# Interface mutations in an antibody Fv against an Acetobacteraceae HMA domain

The site on this HMA domain-containing protein from Acetobacteraceae mixes acidic, basic and nonpolar side chains across helices, strands and loops. A binder must fit that uneven surface while compensating for the water it displaces from polar groups.

Target: MSETLVLPLTGLKCDGCVRSLTRALEASPAIETATVTLDPPQAHIIFTGPALSREDCALLIQKAGFGTV

Starting Fv: VH: EVQLVQSGAEVKKPGASVKVSCKASGYTFTDYAMHWVRQAPGQGLEWIGGIAPLFDYAYYRRKFQGRVTMTADTSTSTVYMELSSLRSEDTAVYYCARVDIDEVRRVKRLAYWGQGTLVTVSS VL: DVQVTQSPSSLSASVGDRVTITCRSSQSLYDPNLYFTLSWYLHKPGKAPQLLIYDTSIRASGVPDRFSGSGSGTDFTLTISSLQPEDFATYYCLQRVNAVWTFGQGTKVEIK

This is the structural model for those sequences.
Amino acid sequence: MSETLVLPLTGLKCDGCVRSLTRALEASPAIETATVTLDPPQAHIIFTGPALSREDCALLIQKAGFGTV
Amino acid sequence: EVQLVQSGAEVKKPGASVKVSCKASGYTFTDYAMHWVRQAPGQGLEWIGGIAPLFDYAYYRRKFQGRVTMTADTSTSTVYMELSSLRSEDTAVYYCARVDIDEVRRVKRLAYWGQGTLVTVSS
Amino acid sequence: DVQVTQSPSSLSASVGDRVTITCRSSQSLYDPNLYFTLSWYLHKPGKAPQLLIYDTSIRASGVPDRFSGSGSGTDFTLTISSLQPEDFATYYCLQRVNAVWTFGQGTKVEIK
Repeated sequence: MSETLVLPLTGLKCDGCVRSLTRALEASPAIETATVTLDPPQAHIIFTGPALSREDCALLIQKAGFGTV
Repeated sequence: EVQLVQSGAEVKKPGASVKVSCKASGYTFTDYAMHWVRQAPGQGLEWIGGIAPLFDYAYYRRKFQGRVTMTADTSTSTVYMELSSLRSEDTAVYYCARVDIDEVRRVKRLAYWGQGTLVTVSS
Repeated sequence: DVQVTQSPSSLSASVGDRVTITCRSSQSLYDPNLYFTLSWYLHKPGKAPQLLIYDTSIRASGVPDRFSGSGSGTDFTLTISSLQPEDFATYYCLQRVNAVWTFGQGTKVEIK
């Protein structure tokens, strides 16, 4: 019953950025886990309950300094 | 080293508001949620709510909804908790705590705590 | 309102004793739409709370192995296998269900 979303990322370049984005996303009460990878450059988000929209997640990622496709 | 340093003790009258600060250092401030917990005299710990600083997004236990506001200032790495319409039962030590995530198990816990701020509400 | 009930409310014990504290949630883990975790904290007067156990049974860094946690469903246990003088404190379980965190009422452990 876990809802998930996968978002391709842009601007993600290093392991430090992966760790920061992961932790920032997981600070949200709506997000249970975020698995951020460099190759492929994406975030796989598992929500604590109902999913945030793709647009809302893209906004969070943009606030963290990264882009989405 | 992770440090959470809270503002000093406050004395307030009923009906007033109080704003407690929690300044974080030693880590990337926007990577972690900050929660607030209080303990009234003779009582247990009580969770109030938390904030995701990067998103300036806060959520609160229903009991406090409408009386509490949490904000974050990323330029100073500081979280604030403001409690309004104070009552004598709001007398408590208020703690900030950083939410950590076990990277292997992906579970959240309150690992680092501020020193606490005594708020006294009395006539 | 989710309630989390600890028992006992207080206890007296001697150094070396085995101490068991239980934590019961009013909310069932059987609902597959819930994300549930349970942790344990130690709190002494004048100090900040200290994390002991998270995810039911995982000791936090630096926590002695005399502390252990177990449980499932709605019933959870903290055990101190051999009580030490520094262990007198109030112990709290903390339940997390989705975004909501709820402390138990606390268990005061007093050294005889």

All structures and binding changes described here are computational predictions, not experimental observations. Binder residues carry HC (heavy chain) or LC (light chain), and unprefixed residues belong to the target. Numbering runs sequentially along each chain.

## HC aspartate 31 to glutamate

With this mutation, predicted binding rises sharply over the starting Fv, which has no reliable pose. In CDR-H1, HC Glu31 packs against helical Ser20 and Arg23, hydrogen-bonding to the first and forming a salt bridge with the second. Its extra methylene probably brings the carboxylate within reach. This mutant becomes the working design.

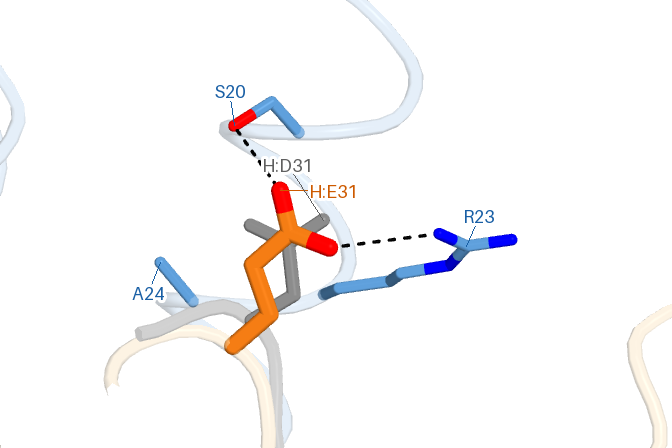
HC aspartate 31 to glutamate beside Ser20, Arg23 and Ala24, with the old side chain gray, the new orange and target residues blue. In every panel, a dashed line is a polar contact in that particular model; the text counts only contacts that most of the models share.

## LC tyrosine 35 to serine and LC arginine 96 to asparagine

This mutant is predicted to perform far worse than the working design. Previously, LC Tyr35 in CDR-L1 hydrogen-bonds to Ser2 and lies against Glu32, which pairs with LC Arg96 in CDR-L3. With the shorter, neutral replacements no dependable pose emerges, and either could be responsible.

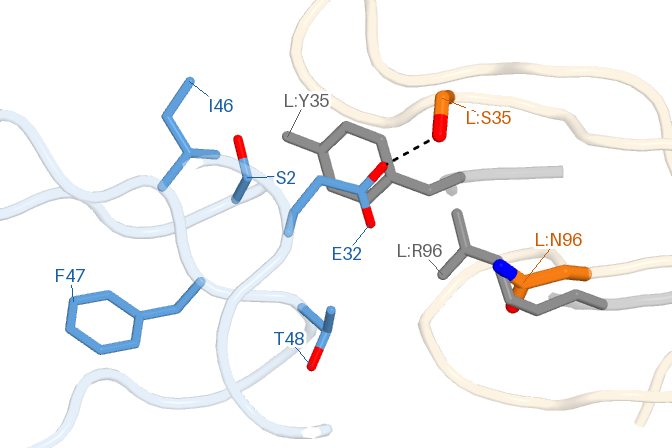
LC tyrosine 35 to serine and LC arginine 96 to asparagine near Ser2, Glu32 and Thr48.

## HC glutamate 31 to tryptophan

On this prediction, tryptophan would make binding much weaker. The complex can no longer be modelled with confidence. An indole cannot replace the salt bridge to Arg23, and its bulk may fit poorly beside Ser20.

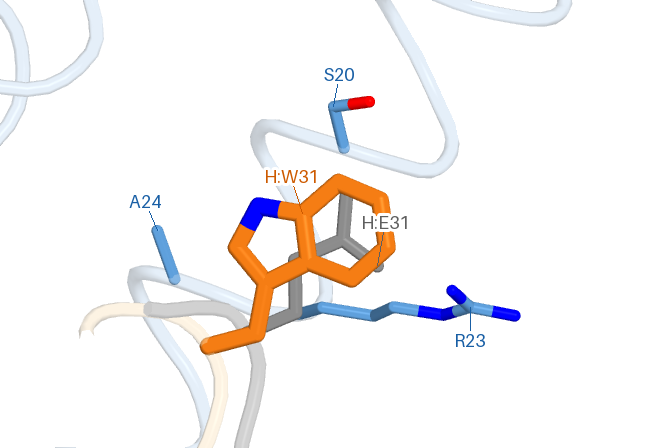
HC glutamate 31 to tryptophan beside Ser20, Arg23 and Ala24.

## LC tyrosine 35 to lysine

The lysine mutant is expected to bind less tightly than the working design. Tyrosine's packing and its hydrogen bond to Ser2 give way to a backbone hydrogen bond with Glu32, which LC Leu34 now also touches. These gains apparently do not compensate for the ring.

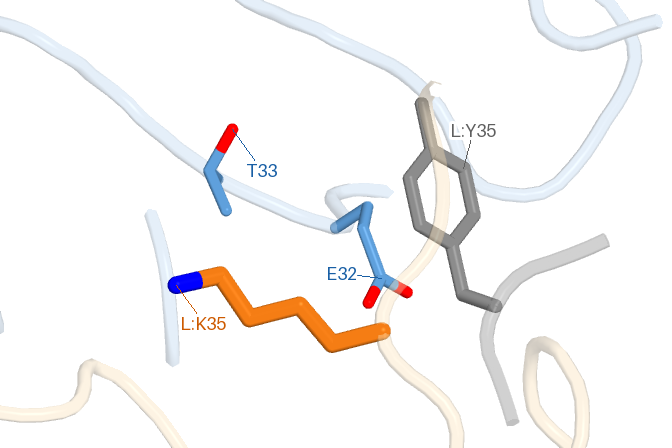
LC tyrosine 35 to lysine near Glu32 and Thr33, with the old binder superimposed on the new pose.

## HC leucine 54 to glycine and LC asparagine 33 to aspartate

For modelled binding, this pair is very harmful. Glycine removes the CDR-H2 side chain resting on Lys63 and Ala64, while aspartate cannot donate hydrogen bonds where asparagine engages the Met1 and Ser2 backbone. No reliable pose remains, and the two effects cannot be separated.

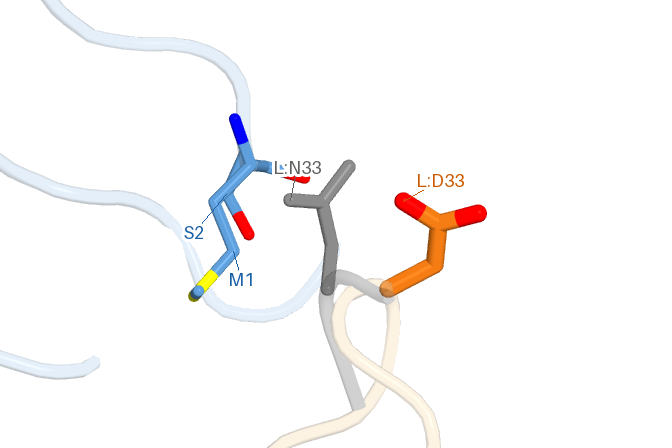
LC asparagine 33 to aspartate beside Met1 and Ser2.

## HC arginine 106 to lysine and LC tyrosine 35 to phenylalanine

When both mutations are made, predicted binding goes up. HC Lys106 in CDR-H3 keeps the salt bridge to Glu26 and trades a hydrogen bond to the Ala34 backbone for packing on Thr33. LC Phe35 loses the hydrogen bond to Ser2 but contacts Thr48 as well as Ser2 and Glu32. Elsewhere, HC Glu103 gains a salt bridge to Arg19, and HC Tyr57 leaves Ala30. Both mutations enter the working design, with neither credited alone.

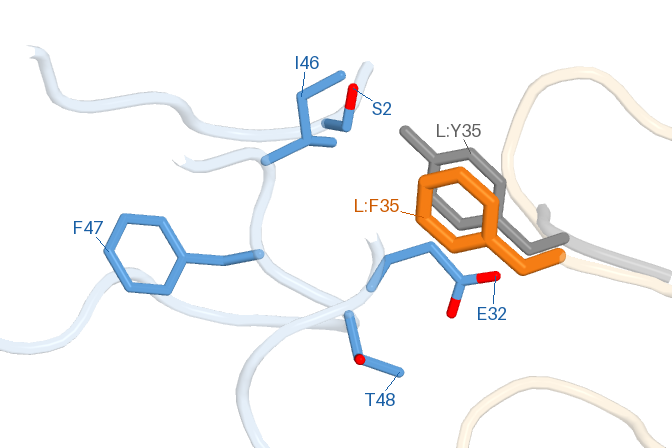
LC tyrosine 35 to phenylalanine near Ser2, Glu32 and Thr48.

## HC isoleucine 101 to arginine and HC lysine 106 to methionine

In the model, this mutant fares far worse than the working design. HC Arg101 retains isoleucine's packing on Glu26, adding a salt bridge to it and a hydrogen bond to the Glu32 backbone. However, HC Met106 only grazes Glu26 and Thr33, and HC Phe55 loses Ser28. The relocated charge seems unable to substitute for the lysine.

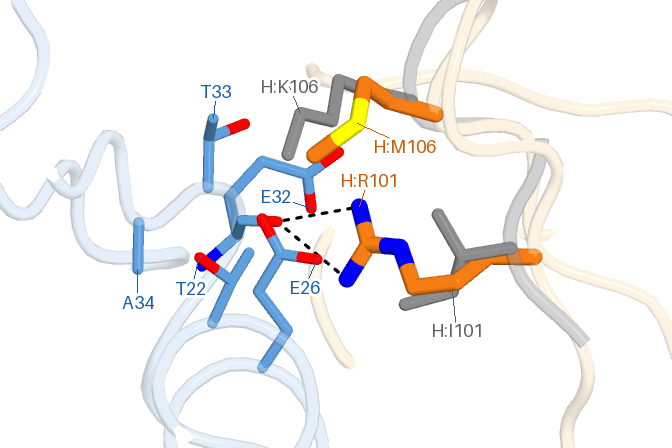
HC isoleucine 101 to arginine and HC lysine 106 to methionine near Glu26, Glu32 and Thr33.

## HC glutamate 31 to leucine and HC tyrosine 59 to methionine

As computed, these mutations would weaken binding. HC Leu31 rests on Arg23 and Ala24 without glutamate's polar bonds, while HC Met59 preserves the contact with Pro29. Other contacts shift, including lost LC packing on Thr48. The missing salt bridge is a plausible cause, though not an isolated one.

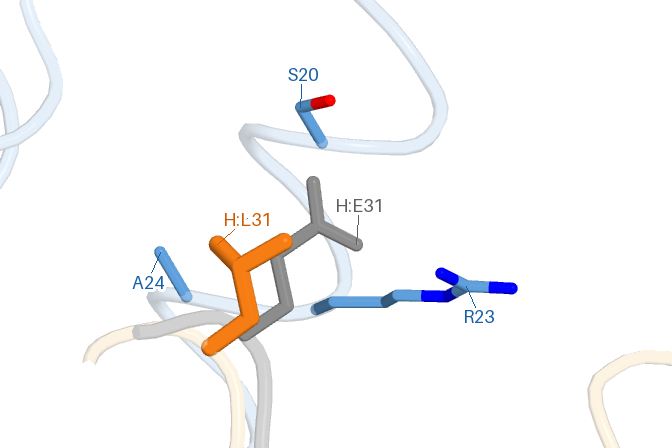
HC glutamate 31 to leucine beside Ser20, Arg23 and Ala24.

## HC lysine 106 to serine

The serine mutant is predicted to bind far less tightly than the working design. Short and neutral, serine forfeits the Glu26 salt bridge and scarcely reaches Thr33. HC Phe55 and LC Phe35 also lose some packing, although HC Lys108 gains a hydrogen bond to the Glu26 backbone. The position appears to need length and positive charge.

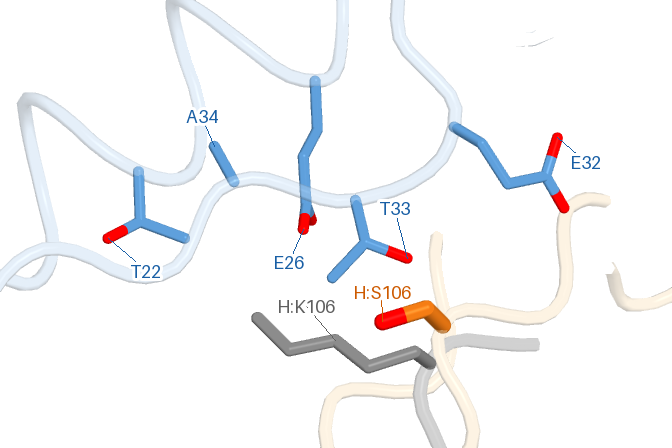
HC lysine 106 to serine near Glu26 and Thr33.

## HC glutamate 31 to isoleucine and LC phenylalanine 35 to histidine

This combination is strongly detrimental to predicted binding. HC Ile31 touches Arg23 and Ala24 but makes neither of glutamate's polar bonds. The smaller, more polar LC His35 keeps Glu32 while losing Ser2 and Thr48. Both losses may contribute.

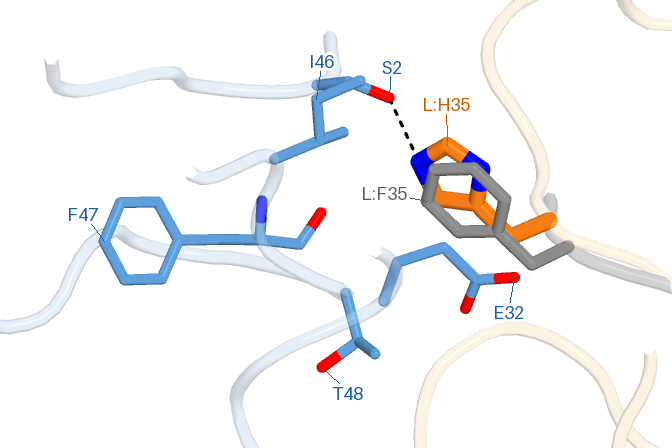
LC phenylalanine 35 to histidine near Ser2, Glu32 and Thr48.

## HC phenylalanine 55 to serine and HC valine 99 to glutamine

With these mutations, computed binding increases. HC Ser55 gives up packing on Ala24, Leu25, Ser28, Leu60 and Lys63, and HC Gln99 merely brushes Glu26 and Ala27, where valine has no steady contact. These local changes do not explain the gain. The loops may settle differently, since HC Leu54 now reaches Leu60 and HC Lys108 hydrogen-bonds to the Glu26 and Ile31 backbone. Both mutations are carried forward.

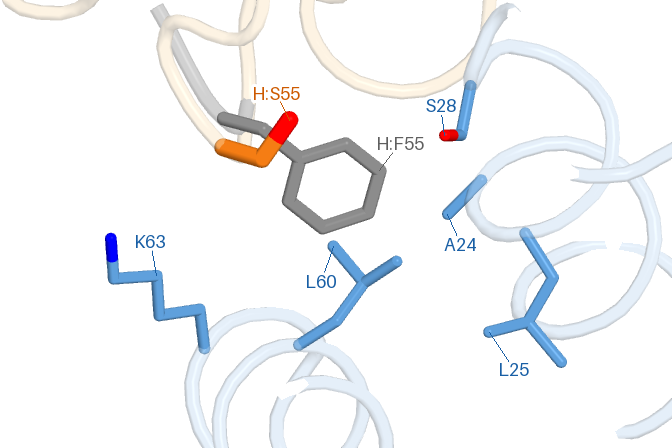
HC phenylalanine 55 to serine near Ala24, Leu25, Ser28, Leu60 and Lys63.

## LC phenylalanine 35 to lysine and LC alanine 99 to glutamine

This mutant performs worse than the working design in the prediction. LC Lys35 loses the ring's packing on Glu32 and Thr48. LC Gln99 makes firmer contact with Pro29 than alanine does, and neighbouring CDR-L1 residues gain hydrogen bonds to Ser2, but lysine again seems a poor replacement for the ring.

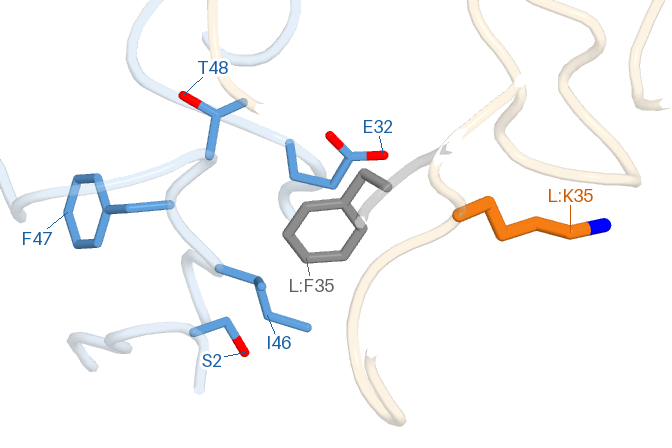
LC phenylalanine 35 to lysine near Ser2, Glu32 and Thr48.

## HC leucine 54 to tyrosine

According to the model, tyrosine would make binding weaker. It keeps Leu60 and Lys63 but exchanges Ala64 for Ala24, whose backbone it hydrogen-bonds. Despite that extra bond, a medium-sized aliphatic side chain probably fits this helical patch better.

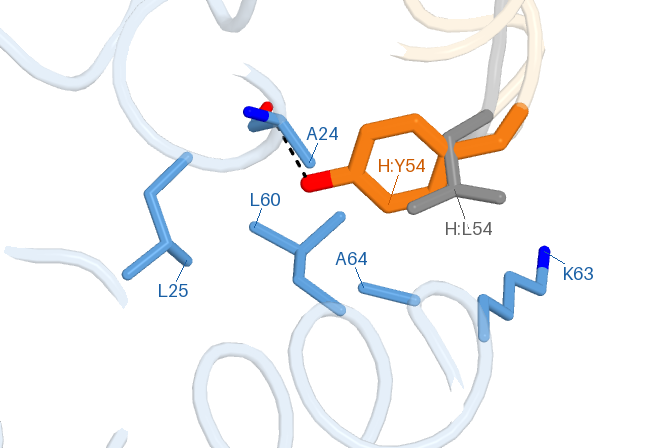
HC leucine 54 to tyrosine near Ala24, Leu60, Lys63 and Ala64.

## HC lysine 106 to proline and LC phenylalanine 35 to tyrosine

This mutant is expected to bind less tightly than the working design. HC Pro106 still touches Thr33 but cannot pair with Glu26. LC Tyr35 shifts from Thr48 to Thr33 and adds a backbone hydrogen bond with Glu32. The lost charge is a likely contributor, given the serine result at HC 106.

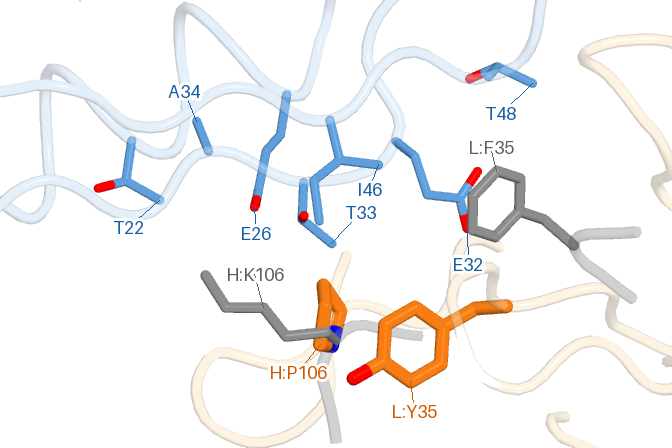
HC lysine 106 to proline and LC phenylalanine 35 to tyrosine near Glu26, Glu32, Thr33 and Thr48.

## LC arginine 96 to phenylalanine

For predicted binding, this mutation is very damaging. The salt bridge to Glu32 disappears, and the ring hardly touches that residue. HC Lys108 also loses its hydrogen bonds to the target backbone and LC Phe35 leaves Thr48, suggesting a disturbance across both chains.

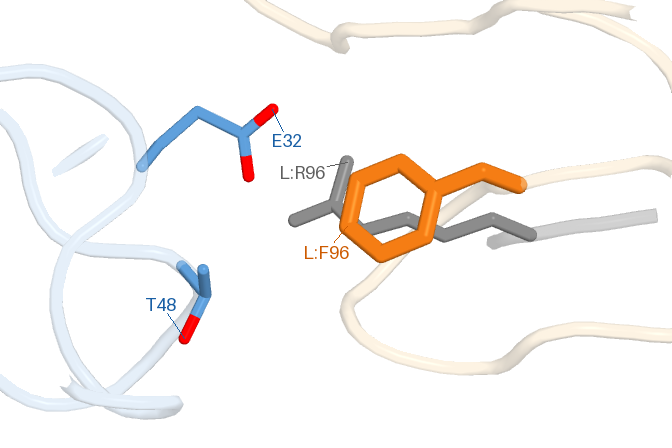
LC arginine 96 to phenylalanine beside Glu32 and Thr48.

## HC alanine 33 to phenylalanine and HC tyrosine 57 to phenylalanine

With both mutations, modelled binding stays about the same. HC Phe33 keeps Ala27 and adds Pro29, whereas HC Phe57 keeps Pro29 and loses Ala30 and Leu52. HC Lys108 releases the Glu26 backbone. Gains and losses may cancel, and the working design is unchanged.

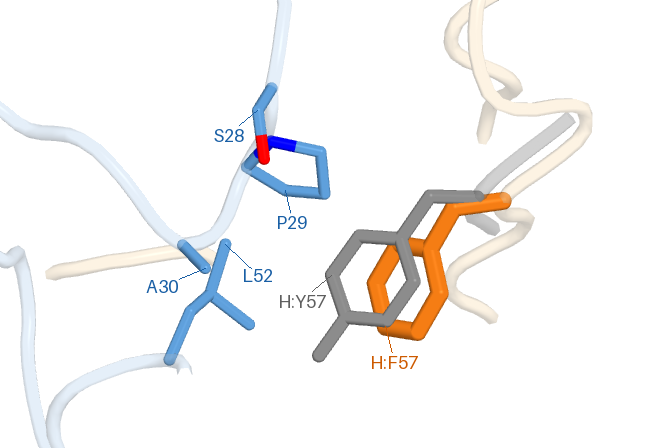
HC tyrosine 57 to phenylalanine near Pro29, Ala30 and Leu52.

## LC arginine 96 to serine

The serine mutant is predicted to perform worse than the working design. The Glu32 salt bridge goes with no stable contact in its place, and LC Asn98 loses Thr48. The penalty is milder than with phenylalanine, perhaps because serine removes the charge without adding nonpolar bulk.

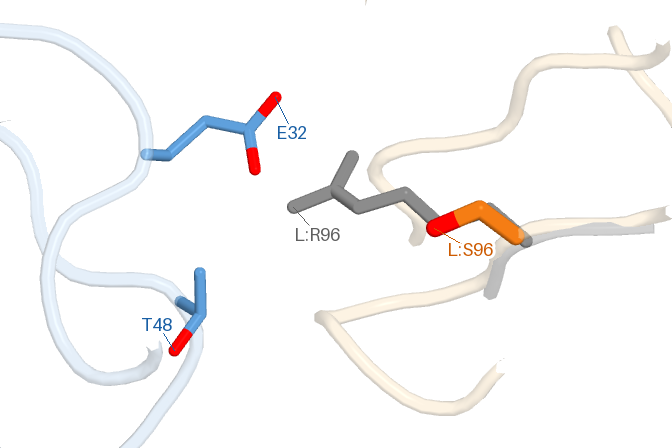
LC arginine 96 to serine beside Glu32 and Thr48.

## The final design and what the target favors

The best design carries HC Glu31, HC Ser55, HC Gln99, HC Lys106 and LC Phe35. Its interface is confidently modelled, and its predicted binding is far better than that of the starting Fv.

Final Fv: VH: EVQLVQSGAEVKKPGASVKVSCKASGYTFTEYAMHWVRQAPGQGLEWIGGIAPLSDYAYYRRKFQGRVTMTADTSTSTVYMELSSLRSEDTAVYYCARQDIDEVRKVKRLAYWGQGTLVTVSS VL: DVQVTQSPSSLSASVGDRVTITCRSSQSLYDPNLFFTLSWYLHKPGKAPQLLIYDTSIRASGVPDRFSGSGSGTDFTLTISSLQPEDFATYYCLQRVNAVWTFGQGTKVEIK

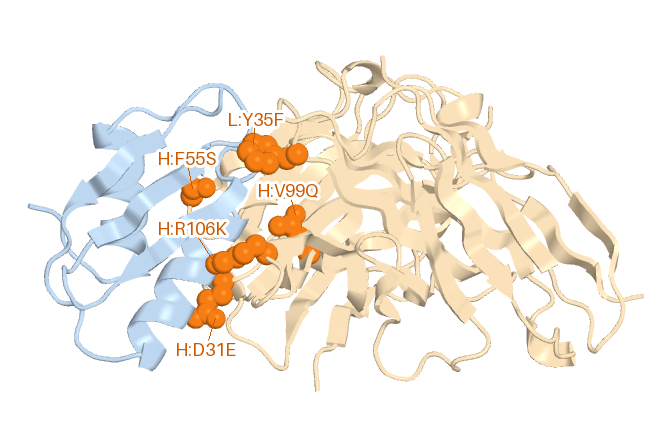
The final complex, with the target pale blue, the binder pale orange and side chains that differ from the start as orange spheres.

The predictions favor long side chains that complement the target's charges. HC Glu31 meets Arg23, HC Glu103 meets Arg19 and Arg23, HC Lys106 pairs with Glu26, and LC Arg96 pairs with Glu32. Around these, they favor leucine at HC 54 against Leu60, Lys63 and Ala64, and a largely nonpolar aromatic ring at LC 35 against Glu32 and Thr48. HC Tyr57 and HC Tyr59 cover Pro29, and HC Lys108 holds the target backbone. HC 55 needs no ring, at least alongside HC Gln99.

The predictions disfavor neutral residues at HC 31, HC 106 and LC 96, the shorter aspartate at HC 31, lysine at LC 35 and tyrosine at HC 54. In these mutants, contacts gained elsewhere do not make up for a lost salt bridge.